The target is a CBS domain-containing protein, and the sequence used here may be just one domain of it: MKVKDLPPGRLHSVDPRTSLADVARLMRRQDADSVAVMSEGRLVGIVTERDLVRAIADGVNPQQTGAEVIMSADPATVTADEDVDVVAVKMMALGIRHLPVVDDKGSPIGLLSAGDLIAVLERGRG
The starting design is a minibinder of 66 residues: SESFRERVERLAEIAPRMLAREDGEDEDEERYYREDRRRGGEVFSPEDRRELRAEIREALIELYYQ

Co-folded model of the target and the binder:
């Protein structure tokens, strides 16, 4: 089974200088756990809810701090042609719960979460 | 007892090799198995693959849901 066989989750995006407060508002408005950070049409990072929690715990000013300051820069990605079992292992090996799906140009076309993969692997019982 | 990190490392080693043949040019599973045997390559049974997938799923659940 390949990534292209799954309906990937929507991945919303922000600019690198978008404040953490505005990132949080976007996540709440769209019911999203993460956002892509896009610069000049390129994926440069990802910010997750866990990243925001950590930033608040560290005393970061969310109104004055941009996404680029706390993002996971140059994130690992996957393509639509990759096998879901291999992708699941990649997530675990990297210690991450979200992987952007990119096209041939490196542009994000969706998002995979650990929950998405758990659900798909359950269907493979057989 | 195998740690979670060790389990992930083992799975990372095995999964690409066990599943690599699914990325072949031919979707005919019978042709795939015949070609593999002729080259003397390692053969992974359907049961081996199911067991690997179950182990991967169990590890994901352990990591993300406890």
């Amino acid at each position: 089974m390949k990534v292209k066989d799954l309906p990937p989750g929507r991945l919303h995006s922000v600019d690198p200088r978008t404040s953490l407060a505005d990132v949080a508002r976007l996540m709440r408005r769209q019911d999203a756990d993460s956002v892509a950070v896009m610069s000049e049409g390129r994926l440069v990072g990802i910010v997750t809810e866990r990243d925001l929690v950590r930033a608040i715990a560290d005393g970061v000013n969310p109104q004055q701090t941009g996404a680029e300051v706390i993002m996971s820069a140059d994130p690992a990605t996957v393509t639509a042609d990759e096998d879901v079992d291999v992708v699941a292992v990649k997530m675990m090996a990297l210690g991450i719960r979200h992987l952007p799906v990119v096209d041939d140009k490196g542009s994000p076309i969706g998002l995979l979460s650990a929950g998405d993969l758990i659900a798909v692997l359950e269907r493979g019982r057989g | 007892s195998e740690s979670f990190r060790e389990r992930v490392e083992r799975l990372a080693e095995i999964a690409p090799r066990m599943l690599a043949r699914e990325d072949g040019e031919d979707e005919d599973e019978e042709r795939y198995y015949r070609e593999d045997r002729r080259r003397g390559g390692e053969v992974f049974s359907p049961e081996d693959r199911r067991e690997l997938r179950a182990e991967i799923r169990e590890a994901l659940i352990e990591l993300y849901y406890q």
Every structure described below, and every gain, loss or absence of change in binding, is a computational estimate and not a laboratory measurement.

The first candidate carried the mutation A15L, made directly in the starting design, which served as the first parent. Ala15 sat on the binder's helix 1, where its short side chain only grazed Val86 and Val89 on a helix of the target. The mutation was predicted to boost binding strongly, so A15L became part of the new parent. Leu15 now lay against the target's Asp85 and Val86, and the binder's Leu60 and Leu63 both picked up contact with Met91. A likely reason is size: the longer hydrophobic side chain could cover target surface that alanine left open.

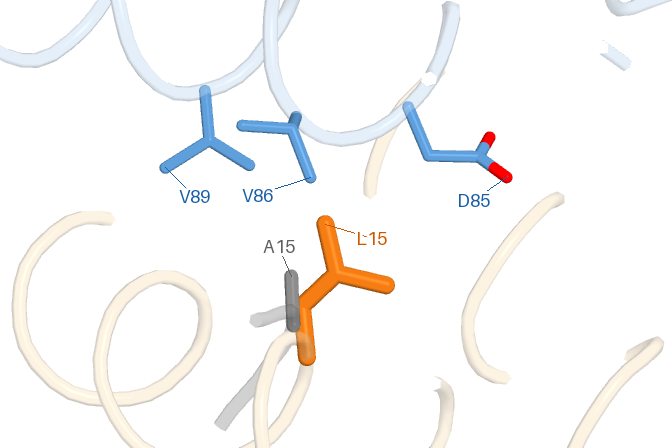
A15L, with the old side chain in gray, the new one in orange and the target's Asp85, Val86 and Val89 in blue. Each close-up shows one of several predicted models, with close polar atoms joined by dashes; the description keeps to bonds found in a majority of the models.

The next candidate tested L63I. Leu63, on the binder's helix 3, packed against the target's Met91, Met92, Gly95 and Arg97, while its backbone hydrogen-bonded to Arg97. Swapping leucine for isoleucine keeps the same atoms but moves a branch closer to the backbone. Binding was predicted to diminish strongly, and the parent stayed as it was. Ile63 kept the backbone hydrogen bond but packed only on Met92, and the neighboring Tyr64 lost a backbone hydrogen bond to the target's Arg50. Since the two side chains are equally greasy, the difference probably lay in shape.

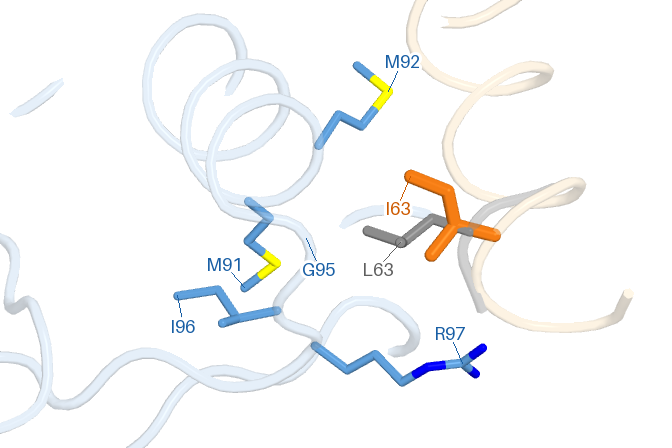
L63I beside the target's Met91, Met92, Gly95, Ile96 and Arg97.

Two mutations came together in the following candidate, L15M and R53N. In the parent, Leu15 rested on the target's Asp85 and Val86. Arg53, on the binder's helix 3, formed a salt bridge with Asp85 and packed on Leu121. Together the mutations were predicted to diminish binding strongly, and neither was kept. The model could not place the binder with confidence, so there were no new contacts to interpret. Asparagine has no charge with which to replace arginine's salt bridge, which may have contributed, but the pair cannot be separated.

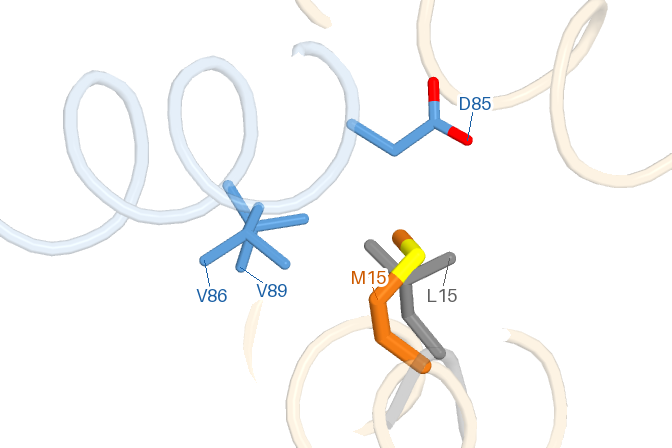
L15M beside the target's Asp85, Val86 and Val89.

Another double candidate combined L15W with L60T. Leu15 again started from its contacts with Asp85 and Val86. Leu60, in the middle of the binding face of helix 3, packed on five target residues: Met91, Met92, Ala114, Leu117 and Ile118. A strong drop in binding was predicted, and the parent was retained. Once more no trustworthy placement emerged. Threonine is smaller and more polar than leucine, a poor match for so greasy a setting, yet the bulky tryptophan changed at the same time and the blame cannot be assigned.

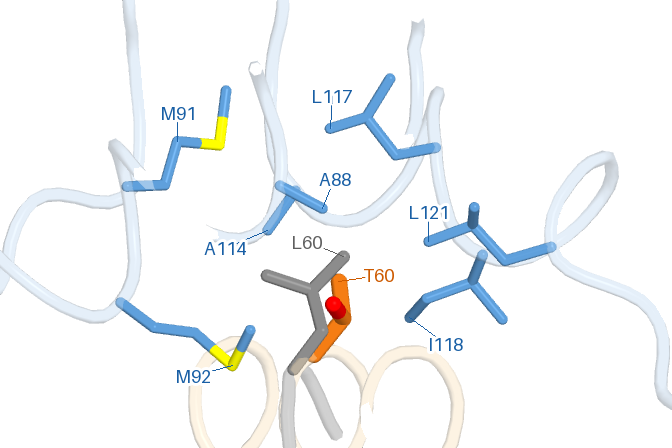
L60T beside the target's Ala88, Met91, Met92, Ala114, Leu117, Ile118 and Leu121.

The candidate after that changed a single residue, L19Q. Leu19, farther along helix 1, packed on the target's Asp83, an acidic loop residue. The mutation was predicted to leave binding about the same, and the parent did not change. Gln19 still packed on Asp83 and added a hydrogen bond to it. The polar contact may have made up for the lost hydrophobic character, which would suit a position facing a charged residue.

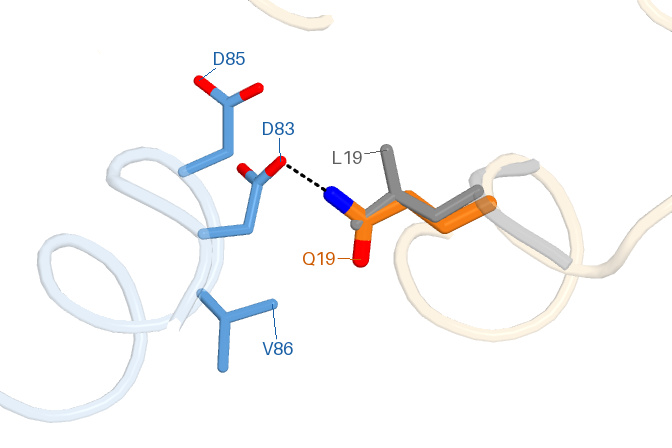
L19Q beside the target's Asp83, Asp85 and Val86.

Next came V8I, which adds one methylene group to a side chain on helix 1. Val8 packed against the target's Met92 and Ala93. The mutation was predicted to diminish binding, and valine stayed in the parent. Ile8 touched the same two residues, but contacts shifted elsewhere: Leu60 lost Met91 and Ala114 while gaining Ala88, Leu63 lost Met91, and the binder's Glu22 came close to Asp83, which carries the same negative charge. Perhaps the extra bulk was hard to fit without disturbing the neighboring packing.

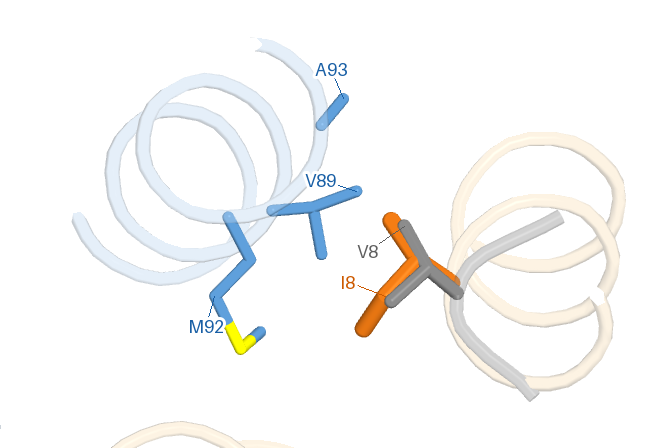
V8I beside the target's Val89, Met92 and Ala93.

Position 63 was then revisited with L63F. The parent's Leu63 still packed on Met91, Met92, Gly95 and Arg97 and made its backbone hydrogen bond to Arg97. Here the side chain became larger and aromatic. The candidate was predicted to boost binding, and L63F joined A15L in the new parent. Phe63 kept every one of those contacts and added Ile96. There were costs nearby, as Leu60 exchanged Met91 for Ala88 and Tyr64 lost its backbone hydrogen bond to Arg50. The broader hydrophobic surface of phenylalanine probably outweighed them.

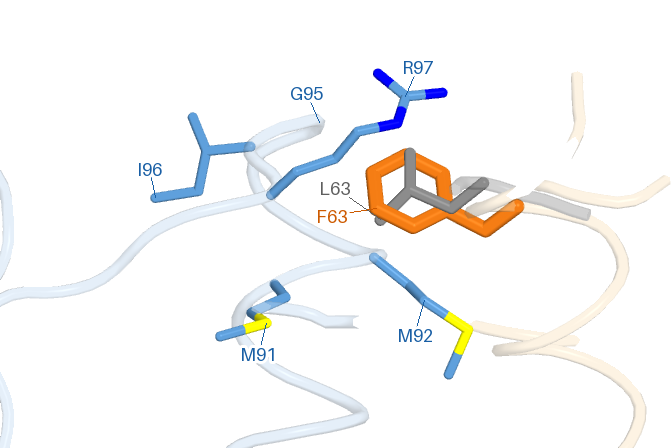
L63F beside the target's Met91, Met92, Gly95, Ile96 and Arg97.

A54S placed a small hydroxyl group on helix 3. Ala54 had no lasting contact with the target. As for binding, it was predicted to be essentially unchanged, and the parent stayed as it was. Ser54 made no lasting contact either. The simplest inference is that a small polar side chain matters little where the target is not being touched.

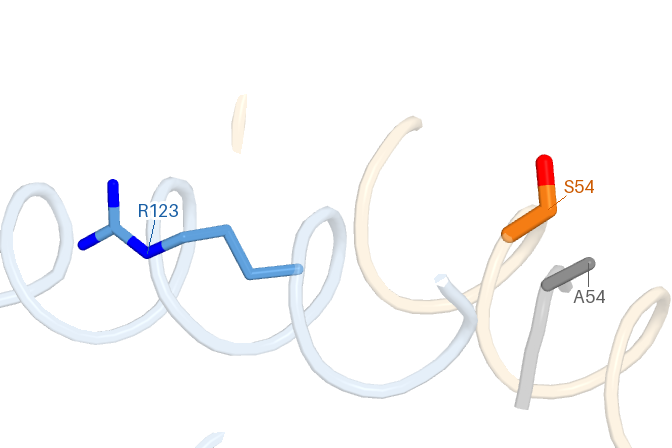
A54S beside the target's Arg123.

The next candidate paired A59P with L60I, two adjacent changes on helix 3. Ala59 packed on the target's Met92, and Leu60 packed on Ala88, Met92, Leu117 and Ile118. The pair was predicted to diminish binding strongly, and the parent was kept. No confident placement was found. Proline tends to disrupt a helix when placed inside one, so it is a plausible culprit, but the leucine-to-isoleucine change came with it and its share is unknown.

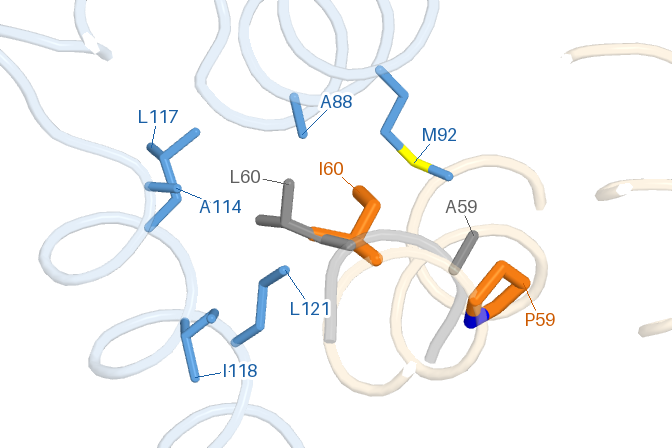
L60I and A59P beside the target's Ala88, Met92, Ala114, Leu117, Ile118 and Leu121.

F4Y made a small change near the start of helix 1, adding one hydroxyl group to an aromatic ring. Phe4 packed on the target's Met92. Binding was predicted to diminish, so phenylalanine remained. Tyr4 still packed on Met92, and elsewhere Arg53 gained contact with Leu121 while the side chain of Arg57 gained a hydrogen bond to the backbone of Ile118. These contacts do not explain the loss. One possibility is that the added polarity was unwelcome beside a greasy methionine.

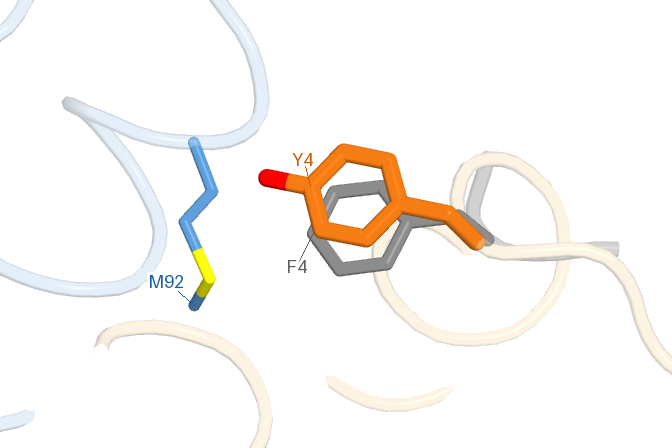
F4Y beside the target's Met92.

In the following candidate, R57L was combined with F63L, which returned position 63 to its earlier leucine. Arg57, on helix 3, packed on the target's Leu121 and Glu122, and its side chain hydrogen-bonded to the backbone of Leu121. Phe63 covered Met91, Met92, Gly95, Ile96 and Arg97. The two mutations together were predicted to diminish binding, and both were dropped. Leu57 packed on Ile118, Leu121 and Glu122 but had no hydrogen bond to offer, and Leu63 no longer reached Ile96. The earlier L63F comparison shows that leucine at 63 was by itself the weaker choice in prediction, so how much R57L added to the loss remains open.

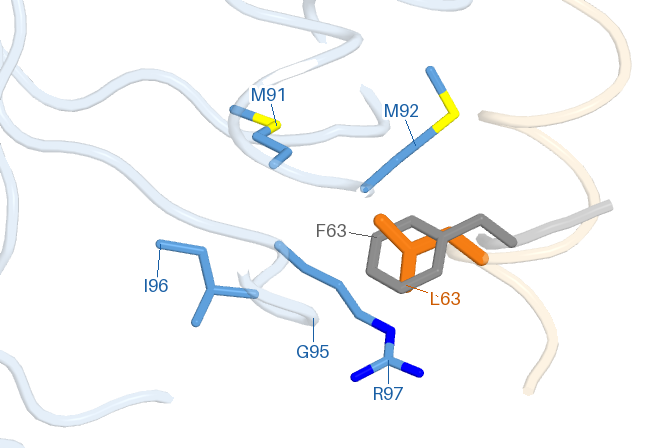
F63L beside the target's Met91, Met92, Gly95, Ile96 and Arg97.

Position 54 came up again with A54D, this time introducing a negative charge. Ala54 had no steady partner on the target. Predicted binding was about the same as the parent's, and the parent carried on unchanged. Asp54 came only marginally into contact with the target's Arg125, while the binder's Arg57 also packed on that residue. Opposite charges attract, but so slight a contact probably contributed little.

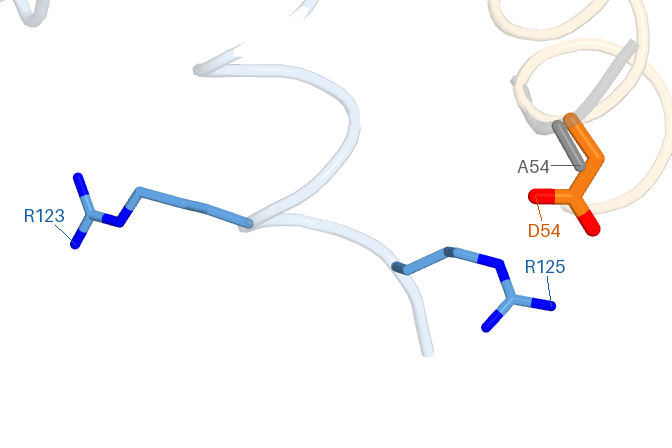
A54D beside the target's Arg123 and Arg125.

L11T replaced a greasy residue on helix 1 with a smaller, more polar one. Leu11 made only light contact with the target's Val89. The mutation was predicted to diminish binding strongly, and leucine was retained. Thr11 made the same light contact, so the listed interactions cannot account for the size of the drop. The loss of hydrophobic bulk may have mattered in a way that a contact list does not capture.

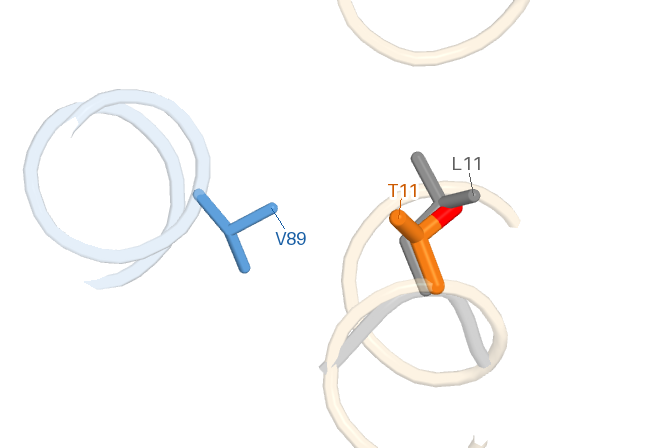
L11T beside the target's Val89.

Another pair, L15F and L60I, touched two positions already met. Leu15 packed on Asp85 and Val86, and Leu60 on Ala88, Met92, Leu117 and Ile118. Binding was again predicted to fall strongly, and the parent kept both leucines. The model offered no dependable placement. Phenylalanine is larger and isoleucine is differently branched, so either could have fitted poorly, and this candidate does not tell them apart.

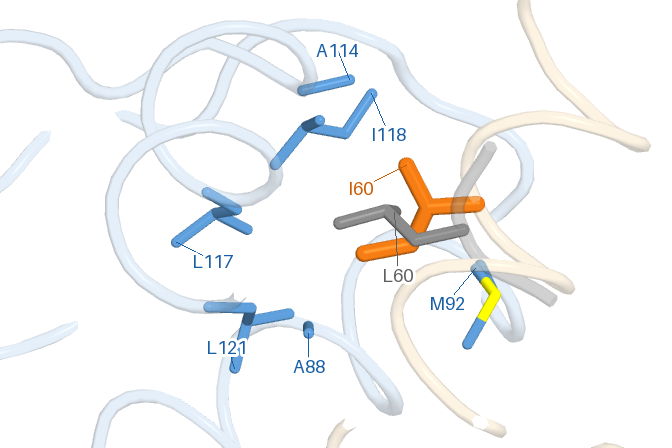
L60I beside the target's Ala88, Met92, Ala114, Leu117, Ile118 and Leu121.

L15R was then tried together with A54D. Leu15 held its contacts with Asp85 and Val86, while Ala54 remained without a steady one. The combination was predicted to diminish binding, and neither mutation was adopted. Arg15 made no lasting contact, even with acidic Asp85 in the area, and Leu19 lost its packing on Asp83. Asp54 also lacked a steady partner, though Arg57 packed on Arg125. Because A54D alone had been about neutral, the loss points toward L15R, probably through the missing hydrophobic contact.

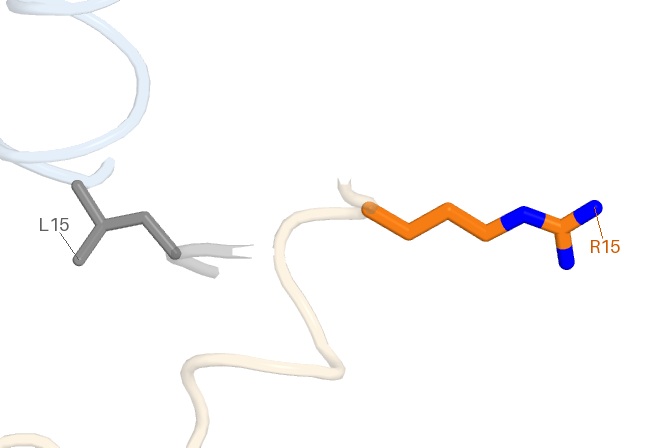
L15R, with the old binder laid onto the new pose and no target residue close enough to be drawn.

The next candidate joined A12Y on helix 1 to Y64P on helix 3. Ala12 lightly touched Val89, while Tyr64 packed on the target's Ala114, Gly115 and Ile118. A strong decrease in binding was predicted, and the parent was unchanged. The binder could not be positioned confidently. A large ring at 12 might have crowded the interface and a proline at 64 might have disturbed the helix, but the result supports neither explanation over the other.

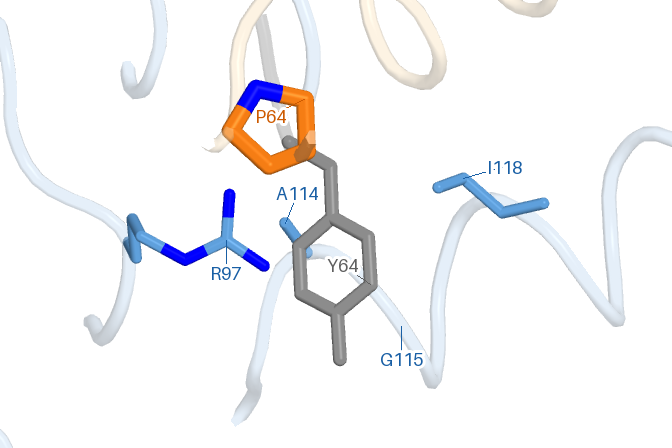
Y64P beside the target's Arg97, Ala114, Gly115 and Ile118.

R53K and Y64N formed another pair. Arg53 packed on Asp85 and formed a salt bridge with it, while Tyr64 packed on Ala114, Gly115 and Ile118. Together they were predicted to boost binding, and both entered the parent. Lys53 still packed on Asp85, though without a salt bridge in the model. Asn64 kept Ala114 and Ile118, lost Gly115, and made a backbone hydrogen bond to Arg50. The smaller side chain at 64 may have settled more easily, but the gain belongs to the pair as tested.

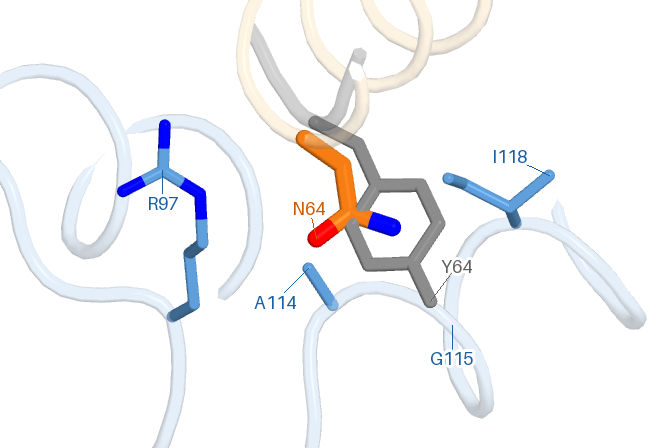
Y64N beside the target's Arg97, Ala114, Gly115 and Ile118.

That last parent is the overall best design, carrying A15L, L63F, R53K and Y64N, and its binding is predicted to be far stronger than that of the starting design: SESFRERVERLAEILPRMLAREDGEDEDEERYYREDRRRGGEVFSPEDRRELKAEIREALIEFNYQ

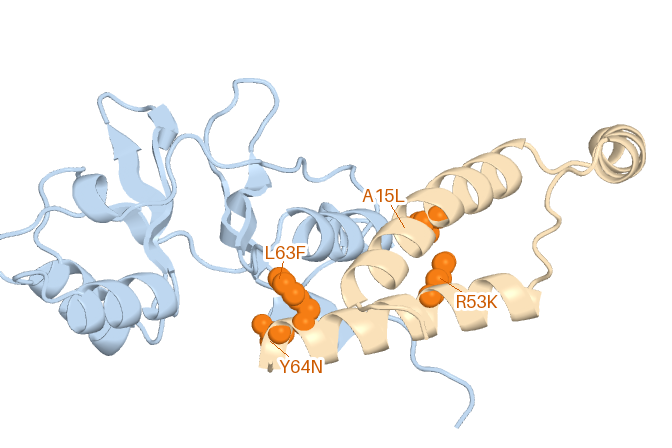
The whole final complex, with the target in pale blue, the binder in pale orange and the side chains that differ from the start as orange spheres.

What the predictions favor for this target is a binder that lays two helices, 1 and 3, over a largely hydrophobic surface. On helix 3, position 63 wants a broad greasy side chain: phenylalanine ranked above leucine, and leucine above isoleucine. Leu60 sits among Met92, Ala114, Leu117 and Ile118 and is best kept, although its replacements were tried only alongside other mutations.

On helix 1, position 15 favors leucine. Alanine was weaker, arginine appeared weaker, and methionine, tryptophan and phenylalanine were never tested alone. Phe4, Val8 and Leu11 are also worth keeping, since even modest changes there were predicted to cost binding.

The edges are more forgiving. Position 19, facing Asp83, accepted leucine or glutamine, and position 54 accepted alanine, serine or aspartate. Lys53 and Asn64 are favored as a pair, with their separate effects unknown. At 57, arginine can both pack and hydrogen-bond near Leu121, but its replacement was never isolated.

The things to avoid are polar or charged substitutions where the binder meets hydrophobic surface, and extra bulk in places that are already well packed. Proline within helix 3 also deserves caution, though both tests of it included a second mutation.